# Designing a nanobody against a CarD family regulator

The target was a CarD family transcriptional regulator from Eubacteriales, possibly a single domain of it. The binder was a nanobody, numbered here sequentially along its chain. Every structure and outcome below was predicted; none was measured.

Target sequence: MFQQNDTVLYGAQGVCRIAEISVMDLCGNKEEYYVLRPVYDEKSTIFVPAANQKLCDKMRRILSAEEIYALIRSMPDKENIWIEDENQRREAYRTILAGGDRVQLVQLIKTLYTHQQLQQQKGRKLHASDEHFMKEAERMLYEEFAHVLKIKPQQVLPLIVEQIEVEDKIQ

Starting nanobody, the first lead: QVQLVESGGALVQPGGSLRLSCAASGFTDNSWNSRWYRQAPGKEREWVAGMVPATGKTSYEDSVKGRFTISRDDARNTVYLQMNSLKPEDTAVYYCNVINRFRYWGQGTQVTVSS

Co-folded model of the target and the binder:
């Protein structure tokens, strides 16, 4: 059960802080809400009805720093899972983004990045929807990394590269 | 699937030289780290040499230091391994490897050092 001032991952909204849990009259009757504020979008406020189990199930705990470094160390060798059929691919990626599983987010990013390189070899670009999914997965994952590791989002990629270089015995 | 393409492997006499090439032309930026690995039959793949593009820093496994040189042509997105004073124990399949966030392997090129 999440409490006020907890930080959570909330679906595709990414890293949010629970600013308060209180009874409010937003729709003509008083209900209890989680009031979420995205860490990297201070102007937004998200109201999650506490009685709506499907929406509350989208709230996930954030990773520890140790878990994040372990995930980073595993990123280079994650399995590539390209889906050729565009409709099946879009459905799979929407599910991954909604679920917030970090291993699946890494796999999504790697799969689309690899496909982007293949298209570049042919003088082509990613399909617009694929580019959107990759950018959203990167945003979600890297915002969590930045928040937990207490660095700016733009420092996440350099940090990932540095951590991977430490693992590769550069003498 | 993106593949690195190694070339230059051959049969050579002890004391000879070879230059291996690895074409990484599918990548859109030059920030990737490059590595060479080798695998002799029945043995595990071992690291041979590495290069960090940001600093130009190179490093080598002790047994190849002074004999092998890793280098890079950014205009062609190609990594090289210059191998001099080759010994029979250098016989292996040589693999190119690149990393930025994700690791990619080549298919390998056979180097055989035999009299």
């Amino acid at each position: 059960m999440f409490q006020q001032n907890d930080t959570v991952l909330y679906g595709a909204q990414g890293v949010c802080r629970i600013a308060e849990i209180s009874v409010m009259d937003l729709c003509g009757n008083k209900e209890e809400y989680y009031v979420l504020r995205p860490v990297y979008d201070e102007k937004s406020t998200i109201f999650v009805p506490a009685a709506n189990q499907k929406l509350c199930d989208k709230m996930r705990r954030i990773l520890s720093a140790e878990e994040i470094y372990a995930l980073i160390r595993s990123m280079p060798d994650k399995e590539n899972i390209w889906i050729e059929d565009e409709n099946q691919r879009r459905e799979a990626y929407r599910t991954i983004l909604a679920g917030g599983d970090r291993v699946q987010l890494v796999q999504l990013i790697k799969t689309l990045y690899t496909h982007q390189q293949l298209q570049q070899q042919k003088g082509r670009k990613l399909h617009a929807s694929d580019e959107h999914f990759m950018k959203e997965a990167e945003r979600m994952l890297y915002e969590e990394f930045a928040h937990v590791l207490k660095i700016k989002p733009q420092q996440v990629l350099p940090l990932i590269v540095e951590q991977i270089e430490v693992e590769d015995k550069i003498q | 699937q993106v593949q690195l393409v190694e070339s230059g492997g051959a049969l050579v006499q002890p004391g000879g030289s070879l230059r291996l090439s690895c074409a990484a032309s599918g990548f859109t930026d030059n920030s990737w780290n490059s590595r060479w690995y080798r695998q002799a039959p029945g043995k595990e793949r071992e690291w041979v040499a590495g290069m960090v593009p940001a600093t130009g820093k190179t490093s080598y496994e002790d047994s190849v230091k002074g004999r092998f040189t890793i280098s890079r042509d950014d205009a062609r997105n190609t990594v090289y391994l210059q191998m001099n004073s080759l010994k029979p124990e250098d016989t292996a399949v040589y693999y190119c490897n690149v990393i930025n966030r994700f690791r990619y392997w080549g298919q390998g090129t056979q180097v055989t050092v035999s009299s």

The target's site combined a helical surface, including Tyr113, Gln117 and Ile164, with a loop at Pro76 and Asp77 and a tail from Asp168 to Gln171. Throughout, substituted residues belong to the binder and the residues they touch belong to the target.

## Step 1: T28V+Y104Q

Thr28 in CDR1 made a backbone hydrogen bond to Gln117 and touched Gln120. Tyr104 in CDR3 lay against Tyr113 and Thr114, hydrogen-bonding to the latter. Our model suggested that the pair severely hindered recognition. No reliable pose emerged, perhaps because glutamine lacks the ring's packing surface.

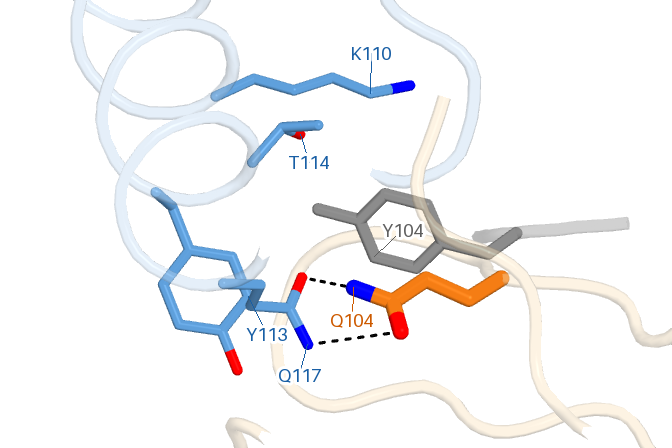
Y104Q near target Tyr113 and Thr114, with the old side chain gray, the new one orange and target residues blue. These views use one predicted model apiece and draw its polar contacts as dashes; a bond that most other predictions lack is treated as absent in the text.

## Step 2: K57H+F102M

Lys57 in CDR2 touched Gln171, while Phe102 in CDR3 nestled among Met75, Ile109, Lys110 and Tyr113. The variant was predicted to reduce affinity sharply. Its placement was uncertain; flexible methionine may fill that pocket less well than a rigid ring.

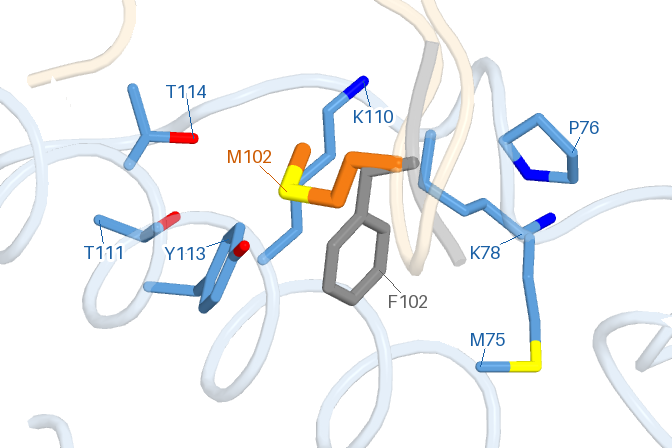
F102M, overlaid on the lead's pose, near target Met75, Lys110 and Tyr113.

## Step 3: F102L+Y104G

Both CDR3 aromatics, which shared Tyr113 as a partner, were replaced. Predicted engagement fell far below that of the current lead. No credible complex formed in the model, plausibly because so much packing surface had gone.

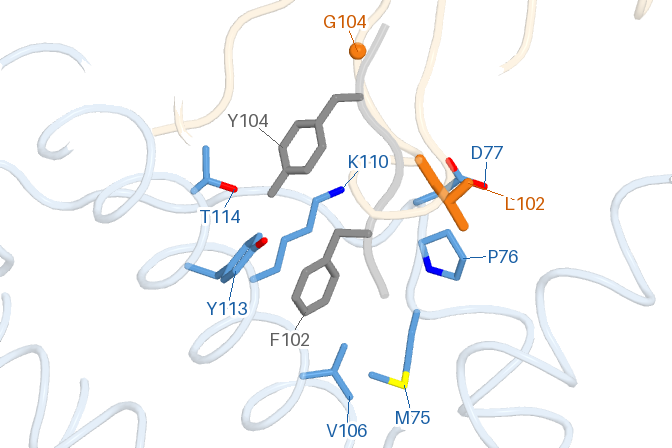
F102L+Y104G, overlaid on the lead's pose, near target Met75, Tyr113 and Thr114.

## Step 4: T55I+N100D

Thr55 in CDR2 had no consistent partner, and Asn100 in CDR3 only grazed Tyr113, Val161 and Ile164. The pair was predicted to bind much more loosely. It could not be placed reliably, a loss that such faint contacts do not explain.

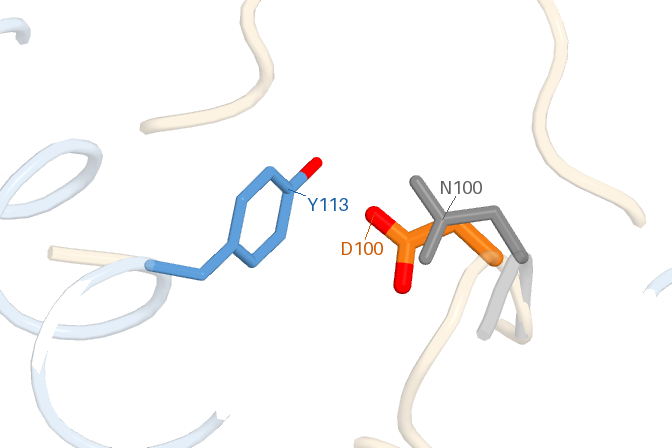
N100D, overlaid on the lead's pose, near target Tyr113.

## Step 5: V52I+N100D

Aspartate at 100 now accompanied a substitution at CDR2's Val52, which brushed Glu165 and Ile170. Our model suggested that this hindered recognition. The pose was unresolved; a negative charge may sit badly beside hydrophobic Val161 and Ile164.

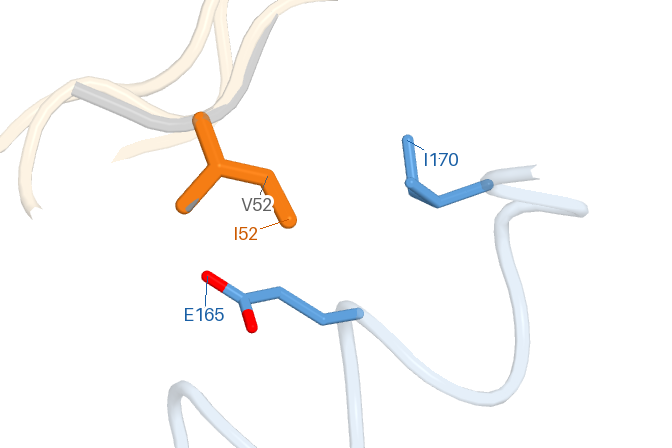
V52I, overlaid on the lead's pose, near target Glu165 and Ile170.

## Step 6: R101W+R103V

In CDR3, Arg101 formed a salt bridge with Glu138, hydrogen-bonded to Tyr142 and lay along Leu157 and Ile160. Arg103 paired with Asp77 and Asp168 and held Pro76 through packing and a backbone hydrogen bond. Computed affinity dropped steeply. No dependable pose remained, and neither replacement could supply a salt bridge.

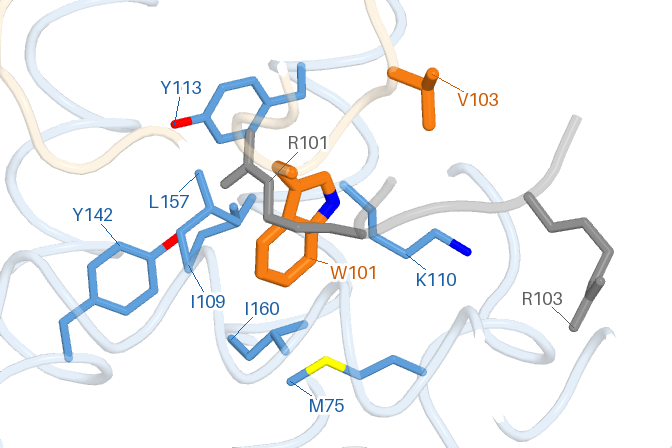
R101W+R103V near target Met75, Tyr142, Leu157 and Ile160.

## Step 7: G26N+Y104E

Gly26 in CDR1 skimmed Gln117, Gln120 and Gln121, and Tyr104 rested on Tyr113 and Thr114. Modelled engagement was greatly reduced. The binder found no clear position, possibly because glutamate put a charge where a ring had packed.

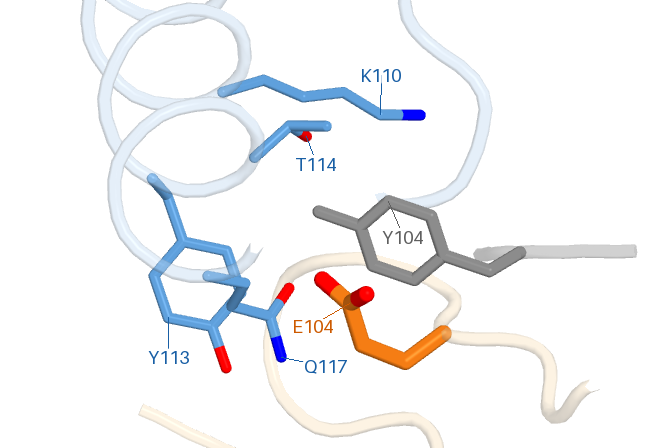
Y104E near target Tyr113, Thr114 and Gln117.

## Step 8: N100R+R103Y

Asn100 made only light contact, whereas Arg103 bridged Asp77 and Asp168. This variant was predicted to be far looser than the current lead. With no trustworthy pose, one inference was that arginine at 100 could not stand in for arginine at 103.

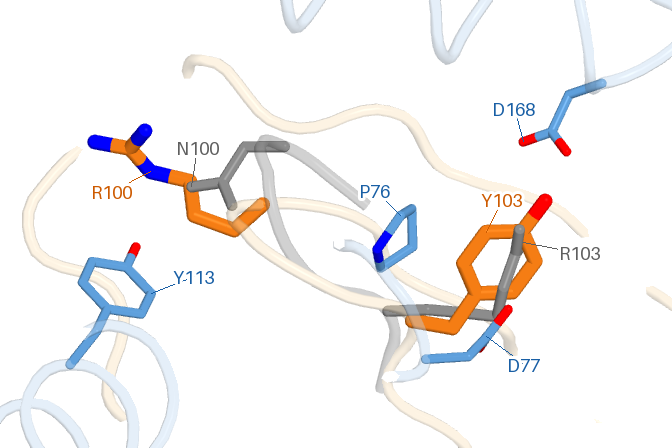
N100R+R103Y, overlaid on the lead's pose, near target Asp77, Tyr113 and Asp168.

## Step 9: R101V+Y104W

Arg101 reached Glu138 and Tyr142, and Tyr104 hydrogen-bonded to Thr114. Our model suggested a major loss of recognition. The complex was ill-defined; valine lacks arginine's reach and charge, while tryptophan is bulkier than tyrosine and has no hydroxyl.

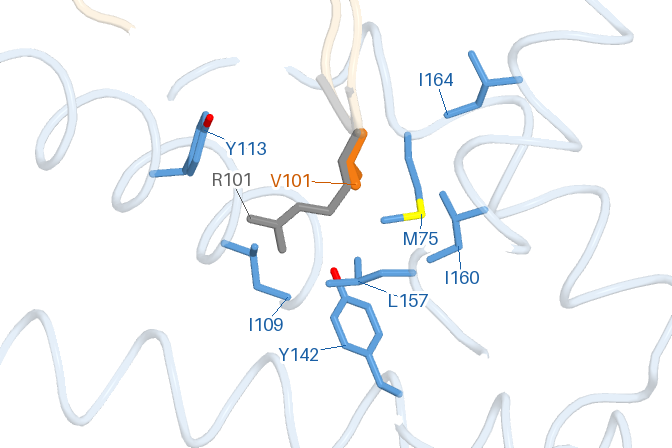
R101V near target Tyr142, Leu157 and Ile160.

## Step 10: T28S+N100D

Thr28 bonded to Gln117 through its backbone, and Asn100 lay near Val161. The pair was predicted to be strongly affinity-reducing. No firm pose appeared. Since serine is a mild substitution, suspicion fell again on Asp100, though it was never tested alone.

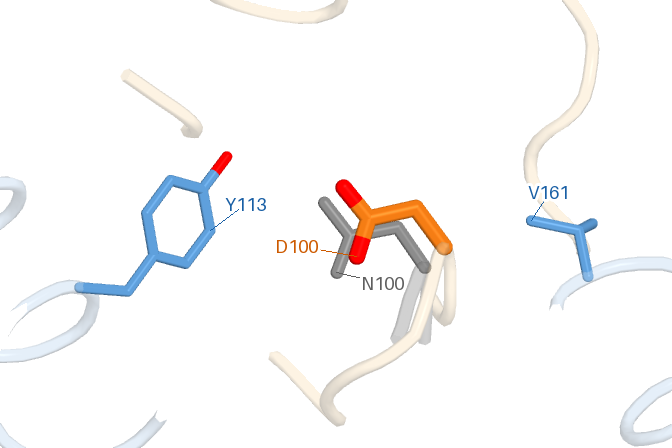
N100D near target Tyr113 and Val161.

## Step 11: F27V+R101Y

Phe27 in CDR1 leaned on Gln117, and Arg101 paired with Glu138. Computed engagement fell far short of the current lead. The pose was again unreliable, consistent with position 101 needing a positive charge.

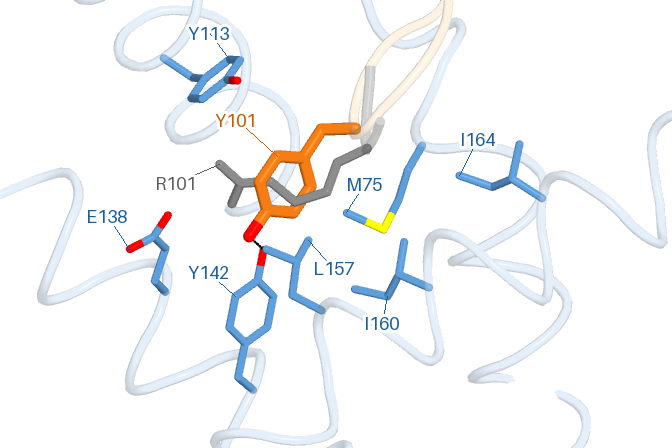
R101Y near target Glu138, Tyr142 and Leu157.

## Step 12: G26Q+R35N

Gly26 hardly met the target, while Arg35 in CDR1 contacted Ile170 and formed a salt bridge with Asp168. The variant was predicted to bind more tightly and became the current lead.

Gln26 packed against Gln121, and Asn35 kept only a hydrogen bond to Asp168. Elsewhere, binder Trp32 gained contact with Tyr113, binder Thr28 left Gln120, and binder Asn33 lost its hydrogen bond to Glu165. The added packing may have outweighed these losses.

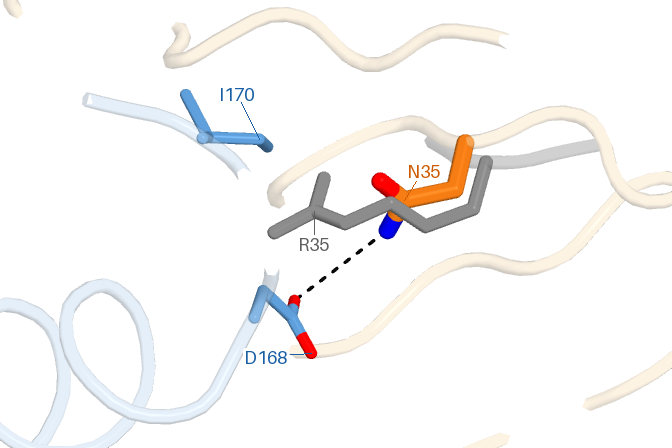
R35N near target Asp168 and Ile170.

## Step 13: Q26G+I99V

Gln26 rested on Gln121, and Ile99 in CDR3 on Pro76 and Ile164. Our model suggested that the pair hindered recognition, so the lead stood.

Val99 kept both partners, but Gly26 only skimmed the helix. Binder Thr28 gained a backbone bond to Gln117, while binder Trp32 and Arg101 lost Tyr113 and Met75, respectively. Losing the glutamine seemed the likelier cause.

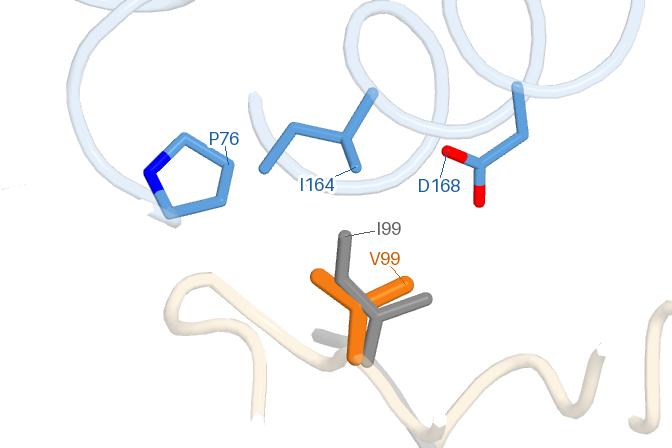
I99V near target Pro76, Ile164 and Asp168.

## Step 14: N35K+I99V

Asn35 hydrogen-bonded to Asp168, and Ile99 touched Pro76 and Ile164. This pair was predicted to enhance affinity, and both substitutions entered the current lead.

Lys35 lay against Asp168, restored the salt bridge and bonded to its backbone. Val99 kept the same partners, so the lysine probably contributed more, although neither was tested alone.

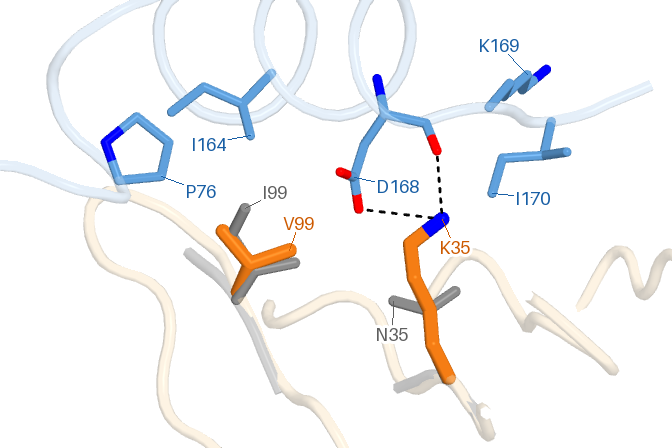
N35K+I99V near target Pro76, Ile164 and Asp168.

## Step 15: Q26L+R103T

Gln26 contacted Gln121, and Arg103 held Pro76, Asp77 and Asp168. Predicted engagement was greatly reduced. No convincing pose survived; like valine and tyrosine, threonine could not balance the aspartates' charge.

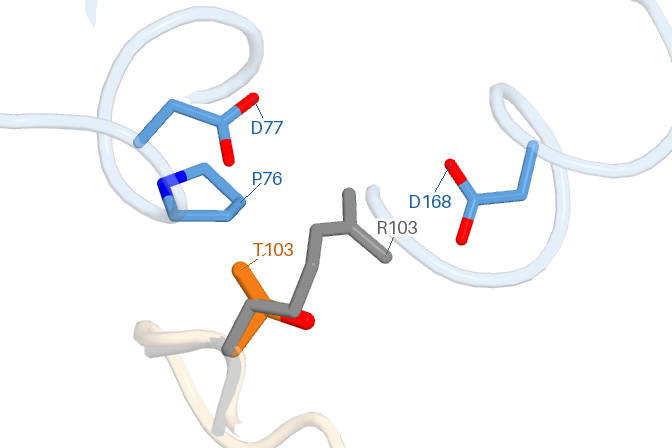
R103T near target Pro76, Asp77 and Asp168.

## Step 16: N33K+N100S

Asn33 in CDR1 rested on Glu165, and Asn100 brushed Val161 and Ile164. The variant was predicted to be tighter and became the current lead.

Lys33 formed a salt bridge with Asp168, bonded to the backbones of Glu165 and Asp168, and packed against Glu165 and Ile170. Ser100 remained peripheral. Binder Lys35, Trp47 and Tyr37 gained hydrogen bonds to the backbones of Lys169, Ile170 and Gln171, respectively, while binder Val2 left Thr114. The added lysine may have helped secure the acidic tail.

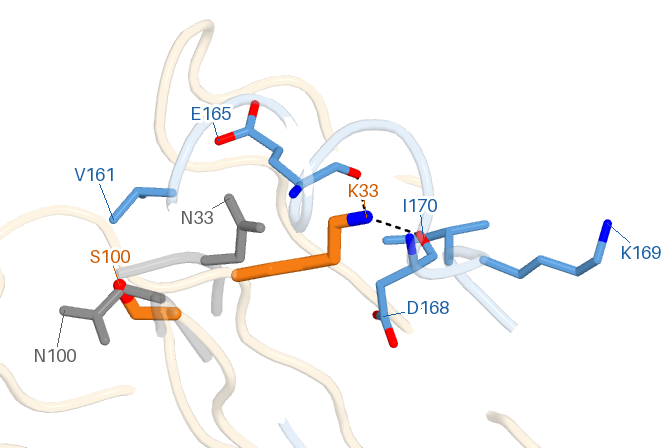
N33K+N100S near target Val161, Glu165, Asp168 and Ile170.

## Step 17: S31M+F102L

Ser31 in CDR1 grazed Val161 and Glu165, and Phe102 filled its pocket beside Met75. Our model suggested that recognition was badly impaired. Placement was uncertain, hinting again that an aliphatic side chain could not replace the ring.

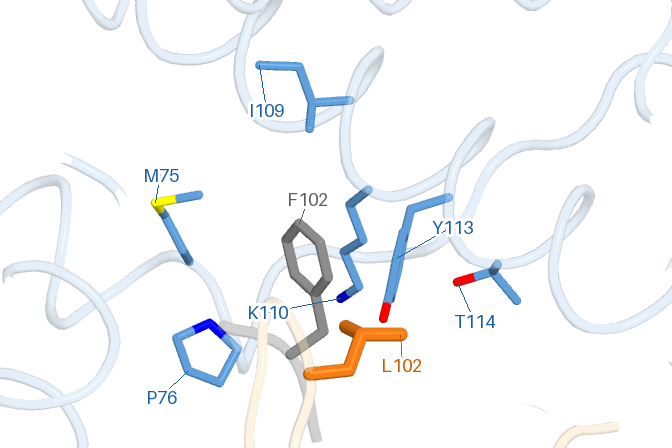
F102L near target Met75, Ile109, Lys110 and Tyr113.

## Step 18: G50R+F102Y

Gly50 in CDR2 lightly touched Ile170, and Phe102 sat against Met75 and Ile109. The computed result was a large loss of affinity. No secure pose emerged; the hydroxyl may not suit the pocket, or arginine may have crowded the tail.

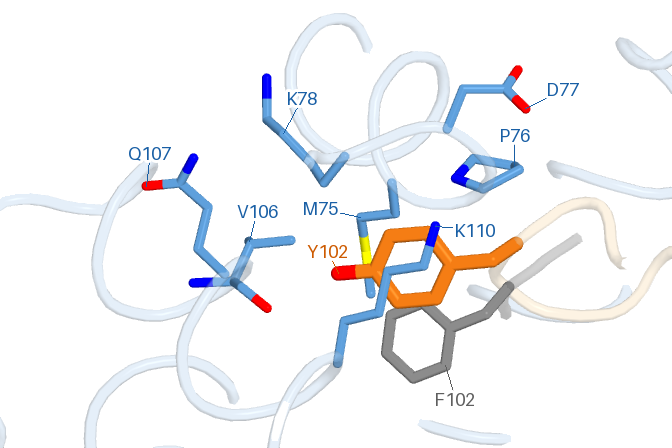
F102Y, overlaid on the lead's pose, near target Met75, Pro76 and Lys110.

## What the target wants

The best design came from step 16 and differed from the start by G26Q+N33K+R35K+I99V+N100S. It was predicted to bind far better, with a moderately confident interface.

Final sequence: QVQLVESGGALVQPGGSLRLSCAASQFTDNSWKSKWYRQAPGKEREWVAGMVPATGKTSYEDSVKGRFTISRDDARNTVYLQMNSLKPEDTAVYYCNVVSRFRYWGQGTQVTVSS

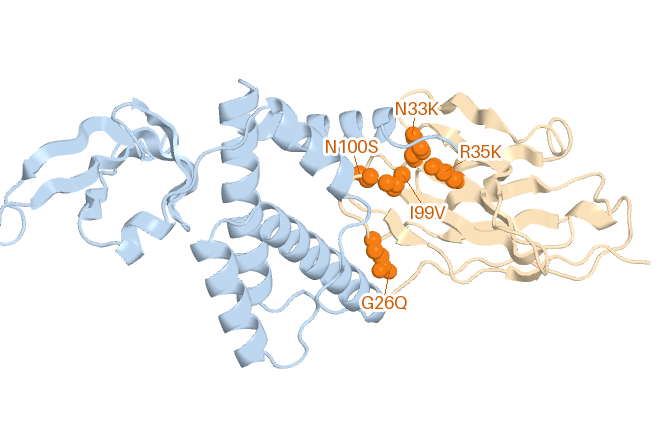
The final complex, with the target pale blue, the binder pale orange and side chains that differ from the start as orange spheres.

Because substitutions came in pairs, individual preferences remained inferences. The predictions favored an intact CDR3 core: Arg101 for target Glu138 and Tyr142, Phe102 for the pocket at Met75 and Ile109, Arg103 for Asp77 and Asp168, and Tyr104 for Tyr113 and Thr114. Every variant altering this core fared far worse.

Around it, they favored binder lysines at 33 and 35 facing the target's tail, which framework Tyr37 and Trp47 also held, and glutamine at 26 against target Gln121. Valine was accommodated at 99. Position 100 appeared best kept small and neutral, avoiding aspartate and arginine.